The target is 3-keto-L-gulonate-6-phosphate decarboxylase UlaD from Enterobacterales.

Target sequence: MLQVALDNQTMSDAYATTRLIADEVDIIEVGTILCVGEGVRAVRDLKALYPDKIVLADAKIADAGKILSRMCFEANADWVTVICCADINTAKGALEVAKEFGGDLQLN

Starting nanobody, numbered sequentially along the chain: QVQLQESGGGLVQAGGSLRLSCAASGNTDSIYFMGWYRQAPGKEREFVAGIIERRTRYADSVKGRFTISRDNAKNTVYLQMNSLKPEDTAVYYCAADAFGVRGRYWGQGTQVTVSS

Computed backbone of the complex, before any changes:
Amino acid sequence: MLQVALDNQTMSDAYATTRLIADEVDIIEVGTILCVGEGVRAVRDLKALYPDKIVLADAKIADAGKILSRMCFEANADWVTVICCADINTAKGALEVAKEFGGDLQLN
Amino acid sequence: QVQLQESGGGLVQAGGSLRLSCAASGNTDSIYFMGWYRQAPGKEREFVAGIIERRTRYADSVKGRFTISRDNAKNTVYLQMNSLKPEDTAVYYCAADAFGVRGRYWGQGTQVTVSS
């Protein structure tokens, strides 16, 4: 599987990149910079336009695992990232939410 | 609750054109995405085109032939289909996503048949 990271600050730049390469990749990663710059709308809007792709929210969750993962999965993320050094309870909380939505977690 | 109603389907010769419309009614204020999917007999439903505000995406099989547009005042999305091919034959479904709603709204579908 091929993955592209959208590390843009704005949706406009993310769309410009996505339009060029979407046909070549299986996974569209909403990079951490884009998550901060546009919020979970970046996940929601990209998944709505590219429903056949896996959309990964690279939120790099370090704390508040249940809340942050829920925000991403409610925006229709398929996968969400947690920092590998996060507290085990943060990772367990995020995983519980992932299972509720039929999504998955990646340690980053 | 949102209801979607497609119209404009029909029978057309290959190379011809059709324009589909999808009108949204009900609680439409929070609709942020509208789009088109299609399903040919024995196939899975597939994405055709989508629009959020002014951003559009097309499936590769329809790029350059189909154009999606949206009239927000009427809560209506259009699909202009040009240079139609027999492989475009399918039931075309309108789809909409709204803020604060889990899941997607679907229309009942409109048949498009392209004869050779």
């Amino acid at each position: 599987m091929l993955q592209v990271a959208l590390d843009n600050q704005t949706m406009s730049d993310a769309y410009a990149t996505t339009r060029l390469i979407a046909d070549e990749v299986d996974i569209i990663e909403v990079g951490t910079i884009l998550c901060v710059g546009e919020g979970v709308r970046a996940v929601r809007d990209l998944k709505a336009l590219y429903p056949d792709k896996i959309v990964l929210a690279d939120a790099k969750i370090a704390d508040a695992g249940k809340i942050l993962s829920r925000m991403c999965f409610e925006a229709n993320a398929d996968w969400v990232t947690v920092i590998c050094c996060a507290d085990i309870n943060t990772a367990k909380g995020a995983l519980e939410v992932a299972k509720e939505f039929g999504g998955d977690l990646q340690l980053n | 609750q949102v209801q979607l109603q497609e119209s404009g389907g029909g029978l057309v010769q290959a190379g011809g054109s059709l324009r589909l419309s999808c009108a949204a009614s009900g609680n439409t204020d929070s609709i942020y995405f509208m789009g088109w999917y299609r399903q040919a007999p024995g196939k899975e439903r597939e994405f055709v085109a989508g629009i959020i505000e002014r951003r559009t995406r097309y499936a590769d099989s329809v790029k350059g032939r189909f154009t999606i547009s949206r009239d927000n005042a009427k809560n209506t999305v259009y699909l202009q289909m040009n240079s139609l091919k027999p492989e475009d034959t399918a039931v075309y479904y309108c789809a909409a996503d709204a803020f604060g709603v889990r899941g997607r709204y679907w229309g009942q579908g409109t048949q498009v048949t392209v004869s050779s």

Every structure and binding outcome here is computed, and none has been measured.

## Candidate 1: position 57

Q: What does p.Arg57Ile do in the nanobody's CDR2 loop?

A: Computed binding goes down sharply. Arg57 forms a salt bridge with target Asp52, hydrogen-bonds to the backbone of target Leu49, and lies against Leu49 and Tyr50. Isoleucine can make neither polar interaction, which may be why the candidate has no reliable docked position. The starting design remains the baseline.

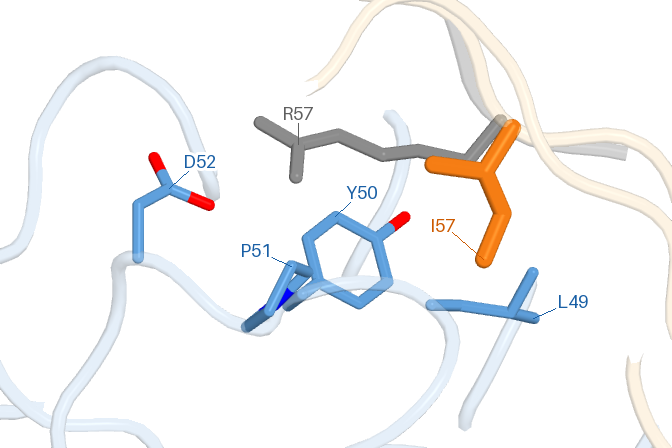
The edit p.Arg57Ile is overlaid on the baseline pose near Leu49, Tyr50, Pro51 and Asp52, with the old side chain gray, the new one orange and target residues blue. In every panel, a dashed line is a polar contact in that particular model; some don't hold up in repeat predictions, and the text doesn't count them.

## Candidate 2: position 97

Q: How does p.Asp97Val fare in CDR3?

A: Predicted affinity decreases, so the edit is dropped. Asp97 only grazes target Ala48. Valine might seem a natural neighbor for alanine, but the resulting complex is too uncertain to interpret, and that faint original contact does not explain the loss.

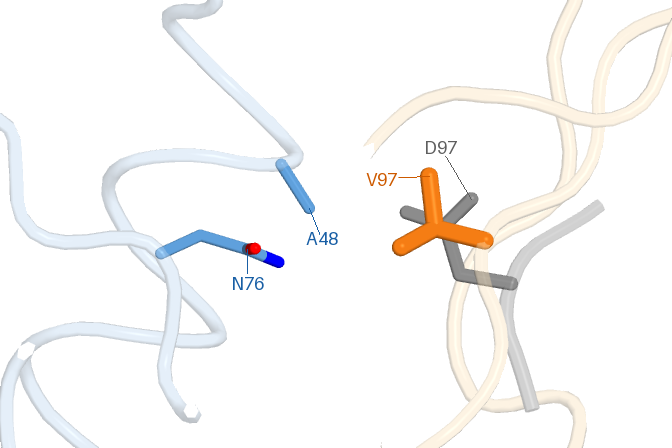
The edit p.Asp97Val is shown with target Ala48 and Asn76.

## Candidate 3: position 33

Q: What happens when p.Phe33Tyr adds a hydroxyl in CDR1?

A: There is a large fall in computed binding, and Phe33 stays. Its ring rests on Ala48 and Leu49, a nonpolar patch on a target helix. The tyrosine version has no dependable pose, perhaps because a hydroxyl is costly to bury there without a hydrogen-bond partner.

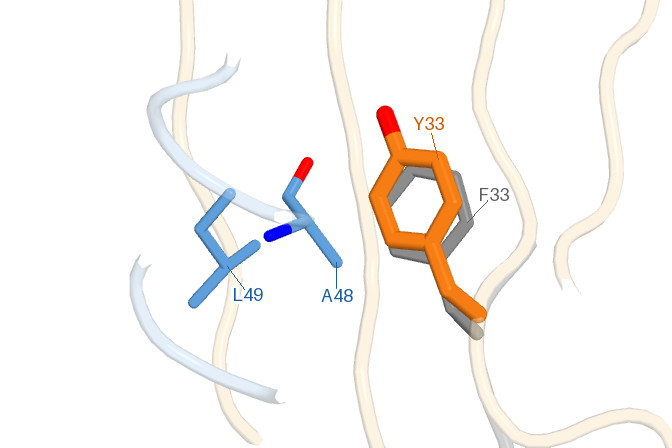
Target Ala48 and Leu49 appear beside p.Phe33Tyr.

## Candidate 4: position 57

Q: What about p.Arg57Met in CDR2?

A: Predicted affinity decreases steeply, and the baseline stands. Methionine is long and flexible like arginine, yet it too leaves the docking uncertain. Both replacements remove the groups that engage target Asp52 and the Leu49 backbone, suggesting that nonpolar contact alone is not enough here.

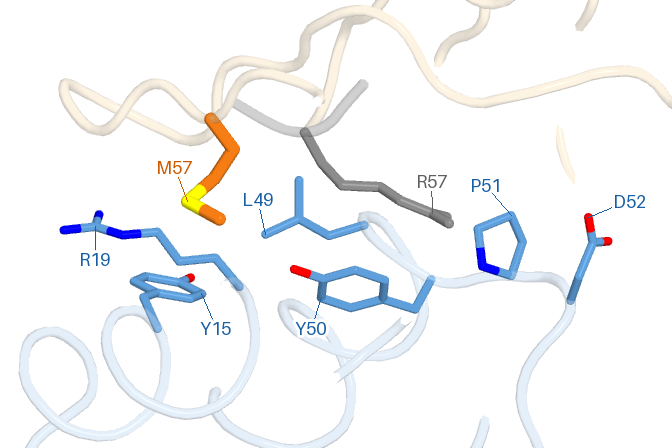
This view places p.Arg57Met among target Tyr15, Arg19, Leu49, Tyr50, Pro51 and Asp52.

## Candidate 5: position 50

Q: What follows from adding a CDR2 side chain with p.Gly50Leu?

A: Computed binding goes down a long way, and the glycine is retained. Gly50 just brushes target Leu49, whereas the leucine candidate finds no convincing placement. There may be no room for a bulky side chain between the two proteins.

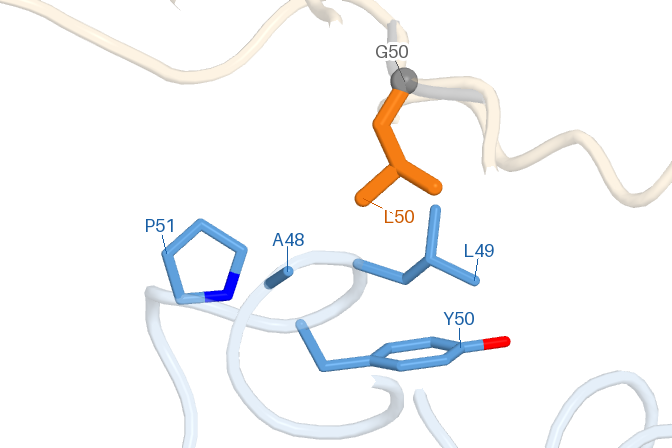
The edit p.Gly50Leu is overlaid on the baseline pose beside target Ala48, Leu49, Tyr50 and Pro51.

## Candidate 6: position 99

Q: How does p.Phe99Val in CDR3 compare with the baseline?

A: Predicted affinity increases. Phe99 lies against target Arg44, while the smaller valine hardly reaches it, so the contacts do not account for the gain. One possibility is that the loop settles more easily without the large ring. Val99 joins the baseline.

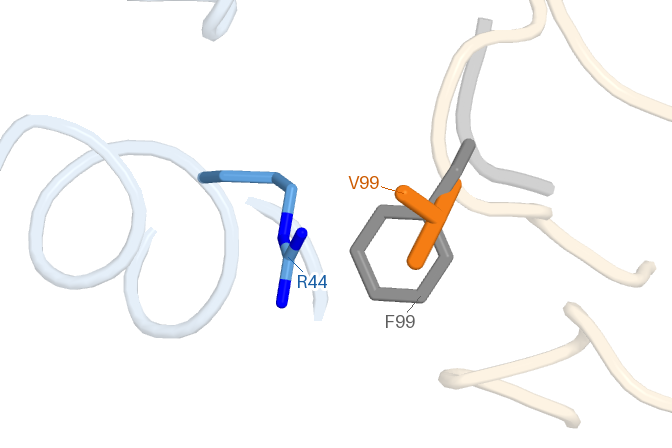
The edit p.Phe99Val is drawn with target Arg44.

## Candidate 7: position 97

Q: With Val99 in place, what does p.Asp97Leu do?

A: Computed binding goes up, and Leu97 is carried forward. Leucine sits against target Ala48, which aspartate scarcely touched. Elsewhere, nanobody Asp60 comes into closer contact with target Asp23, although their charges are alike.

Since valine fared poorly at 97, removing the charge is probably not the whole explanation. Leucine's longer reach may suit Ala48, but valine was tried with Phe99 still present, so the comparison is imperfect.

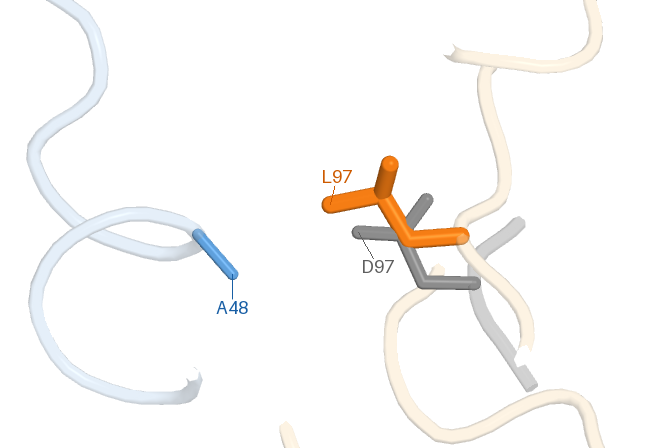
Target Ala48 is shown next to p.Asp97Leu.

## Candidate 8: position 55

Q: What is the effect of p.Arg55Val in CDR2?

A: Predicted affinity increases. Arg55 leans on target Tyr15, and valine keeps that contact while adding one with Leu49. A compact nonpolar side chain plausibly fits these hydrophobic neighbors better than a long, charged one. The baseline now carries Val55, Leu97 and Val99.

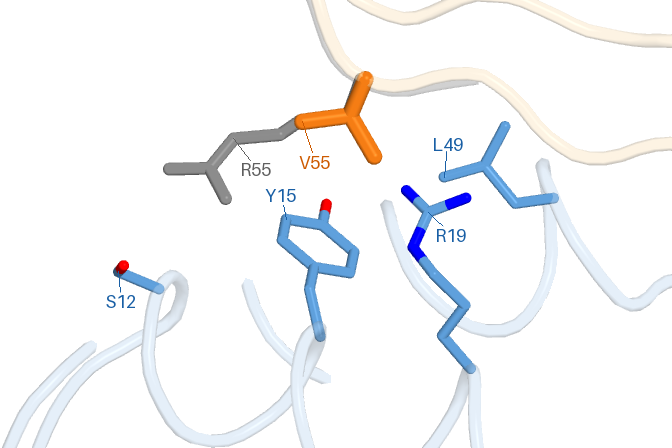
The edit p.Arg55Val appears with target Ser12, Tyr15, Arg19 and Leu49.

## Candidate 9: position 33

Q: How does p.Phe33Tyr behave on this baseline?

A: Once more, computed binding goes down sharply, and the edit is discarded. This time the tyrosine can be seen resting on target Ala48 and Leu49, as phenylalanine does, but the backbone of nanobody Thr56 loses its hydrogen bond to target Arg19. Accommodating the hydroxyl may shift the nanobody enough to disturb that bond.

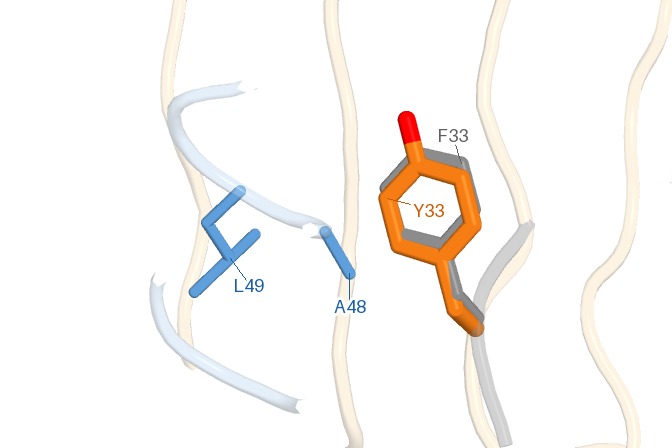
The edit p.Phe33Tyr is pictured alongside target Ala48 and Leu49.

## Candidate 10: position 104

Q: What comes of reversing a CDR3 charge with p.Arg104Glu?

A: Predicted affinity decreases, so Arg104 remains. The arginine only skims target Pro51, and glutamate makes no lasting contact. Nanobody Arg102 also leaves target Phe101, and the bond from Thr56 to target Arg19 disappears. Arg104 may therefore matter indirectly, by helping to position its loop.

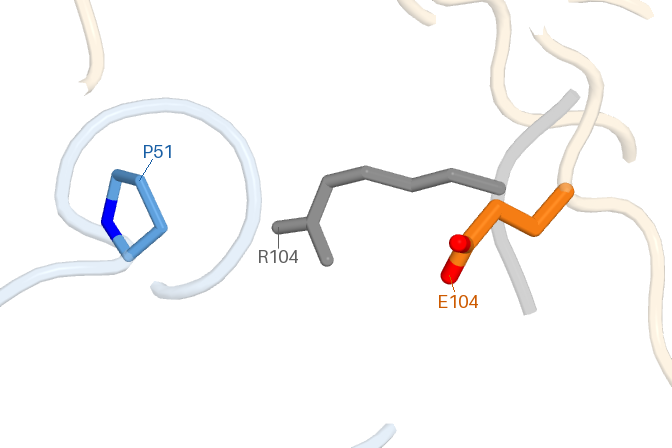
This close-up shows p.Arg104Glu and target Pro51.

## Candidate 11: position 51

Q: What does an aromatic ring do in CDR2, with p.Ile51Tyr?

A: Computed binding goes down, leaving the baseline unchanged. Both residues have only marginal contact with target Leu49. Nanobody Glu53 gains a salt bridge to target Arg41, while Thr56 loses its bond to target Arg19. The ring may rearrange CDR2 at a cost that the new salt bridge does not cover.

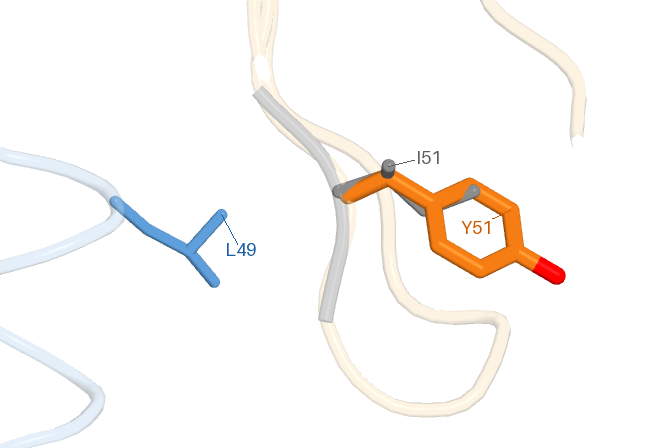
The edit p.Ile51Tyr is shown near target Leu49.

## Candidate 12: position 29

Q: How does the design respond to p.Asp29Ser in CDR1?

A: Predicted affinity is essentially unchanged. Neither aspartate nor serine holds a contact with the target, so the charge here seems to matter little. The baseline keeps Asp29.

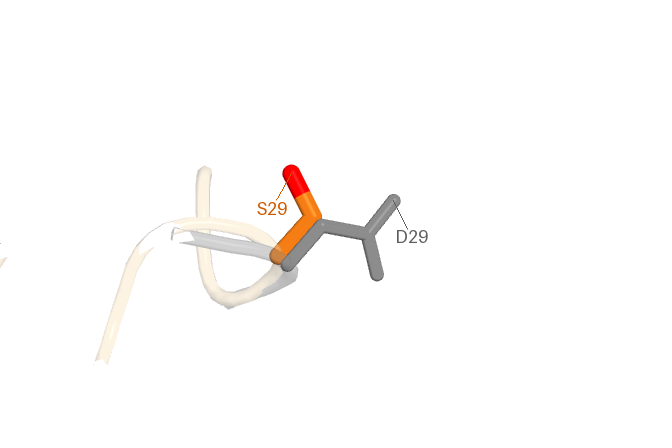
The edit p.Asp29Ser is shown with no target residue close enough to draw.

## Candidate 13: position 52

Q: What happens with p.Ile52Thr in CDR2?

A: A steep drop in computed binding follows, and Ile52 stays. The isoleucine nestles against Asp45 and Leu49 on the target helix, while the threonine candidate cannot be placed with confidence. Threonine has similar branching but is smaller and polar, so it probably covers Leu49 less well.

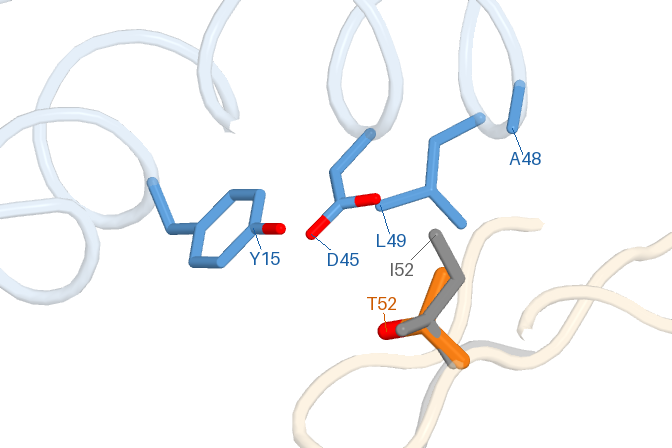
Target Tyr15, Asp45, Ala48 and Leu49 are drawn around p.Ile52Thr.

## Candidate 14: position 103

Q: What does p.Gly103Pro mean for CDR3?

A: Computed binding stays about level. Neither residue makes steady contact with the target. Proline restricts the backbone far more than glycine does, and the loop apparently tolerates this without benefiting. The edit is not adopted.

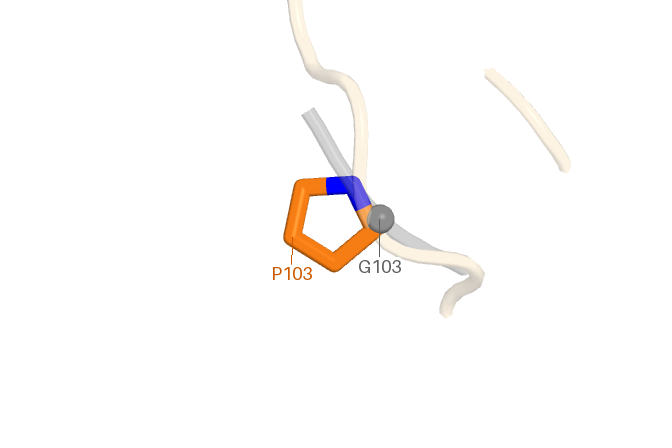
The edit p.Gly103Pro appears with no target residue in drawing range.

## Candidate 15: position 32

Q: How does swapping CDR1 rings with p.Tyr32His turn out?

A: Predicted affinity decreases greatly, and Tyr32 is kept. Tyrosine lies against target Arg44. Histidine preserves that contact and adds hydrogen bonds to Arg44 and Asp45, but nanobody Thr56 loses its bond to target Arg19. The new bonds may draw the nanobody into a poorer overall position, a reminder to check the whole interface.

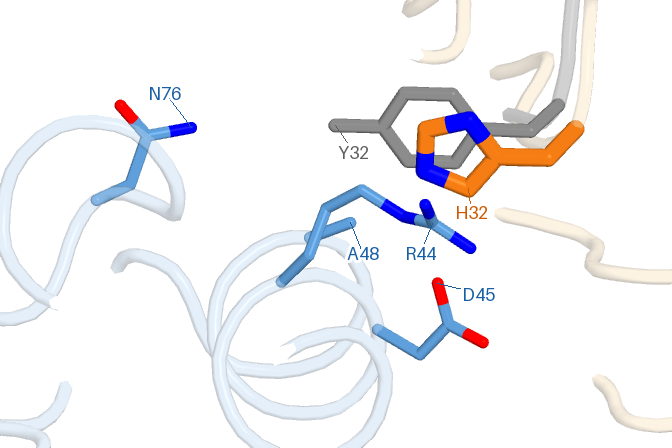
The edit p.Tyr32His is shown with target Arg44, Asp45, Ala48 and Asn76.

## Candidate 16: position 51

Q: What is the result of p.Ile51Leu in CDR2?

A: Computed binding holds roughly steady, and the baseline retains Ile51. Leucine, like isoleucine, only glances off target Leu49. Set beside the tyrosine result, this suggests that the position accepts a similarly sized aliphatic residue more readily than a large ring.

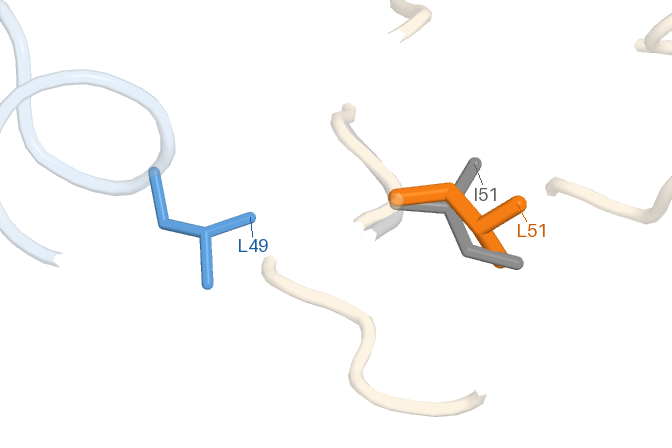
Target Leu49 is drawn beside p.Ile51Leu.

## The resulting design

The best design is candidate 8, which combines p.Arg55Val, p.Asp97Leu and p.Phe99Val. Its predicted affinity is far higher than that of the starting nanobody, and its interface is modelled with confidence.

Final sequence: QVQLQESGGGLVQAGGSLRLSCAASGNTDSIYFMGWYRQAPGKEREFVAGIIERVTRYADSVKGRFTISRDNAKNTVYLQMNSLKPEDTAVYYCAALAVGVRGRYWGQGTQVTVSS

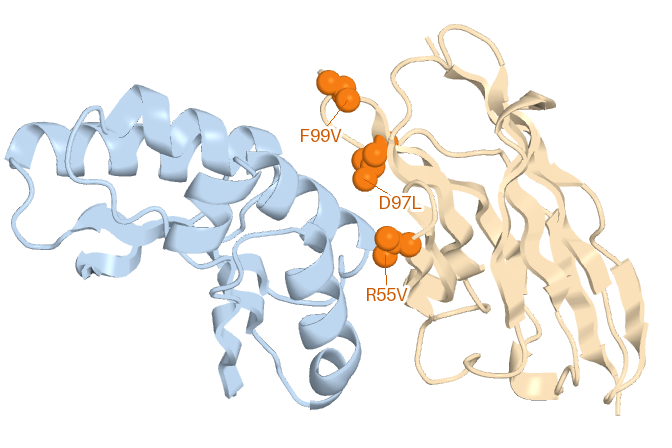
The whole final complex shows the target in pale blue and the nanobody in pale orange, with side chains that differ from the start as orange spheres.

## What this target wants

The predictions favor nonpolar cover for target Ala48 and Leu49 and nearby Tyr15, supplied by nanobody Phe33, Ile52, Val55 and Leu97. Beside target Arg44, they prefer tyrosine to histidine at 32, and valine to phenylalanine at 99.

They also favor specific polar anchors around that patch. Nanobody Arg57 engages target Asp52 and the Leu49 backbone, and neither nonpolar replacement can stand in for it. The Thr56 backbone bond to target Arg19 looks worth protecting: several candidates with lower computed binding lose it, though none isolates its contribution.

Further contacts pair nanobody Phe47 with target Pro51, Lys63 with target Asp23, and Arg102 with target Phe101. These positions were never edited, nor was nanobody Asp60, which sits near the like charge of target Asp23.

The predictions argue against a hydroxyl at nanobody position 33 or 52, bulk at 50, a large ring at 51 and a charge reversal at 104. Overall, they favor a close nonpolar fit around target Ala48 and Leu49 that leaves the existing polar anchors in place.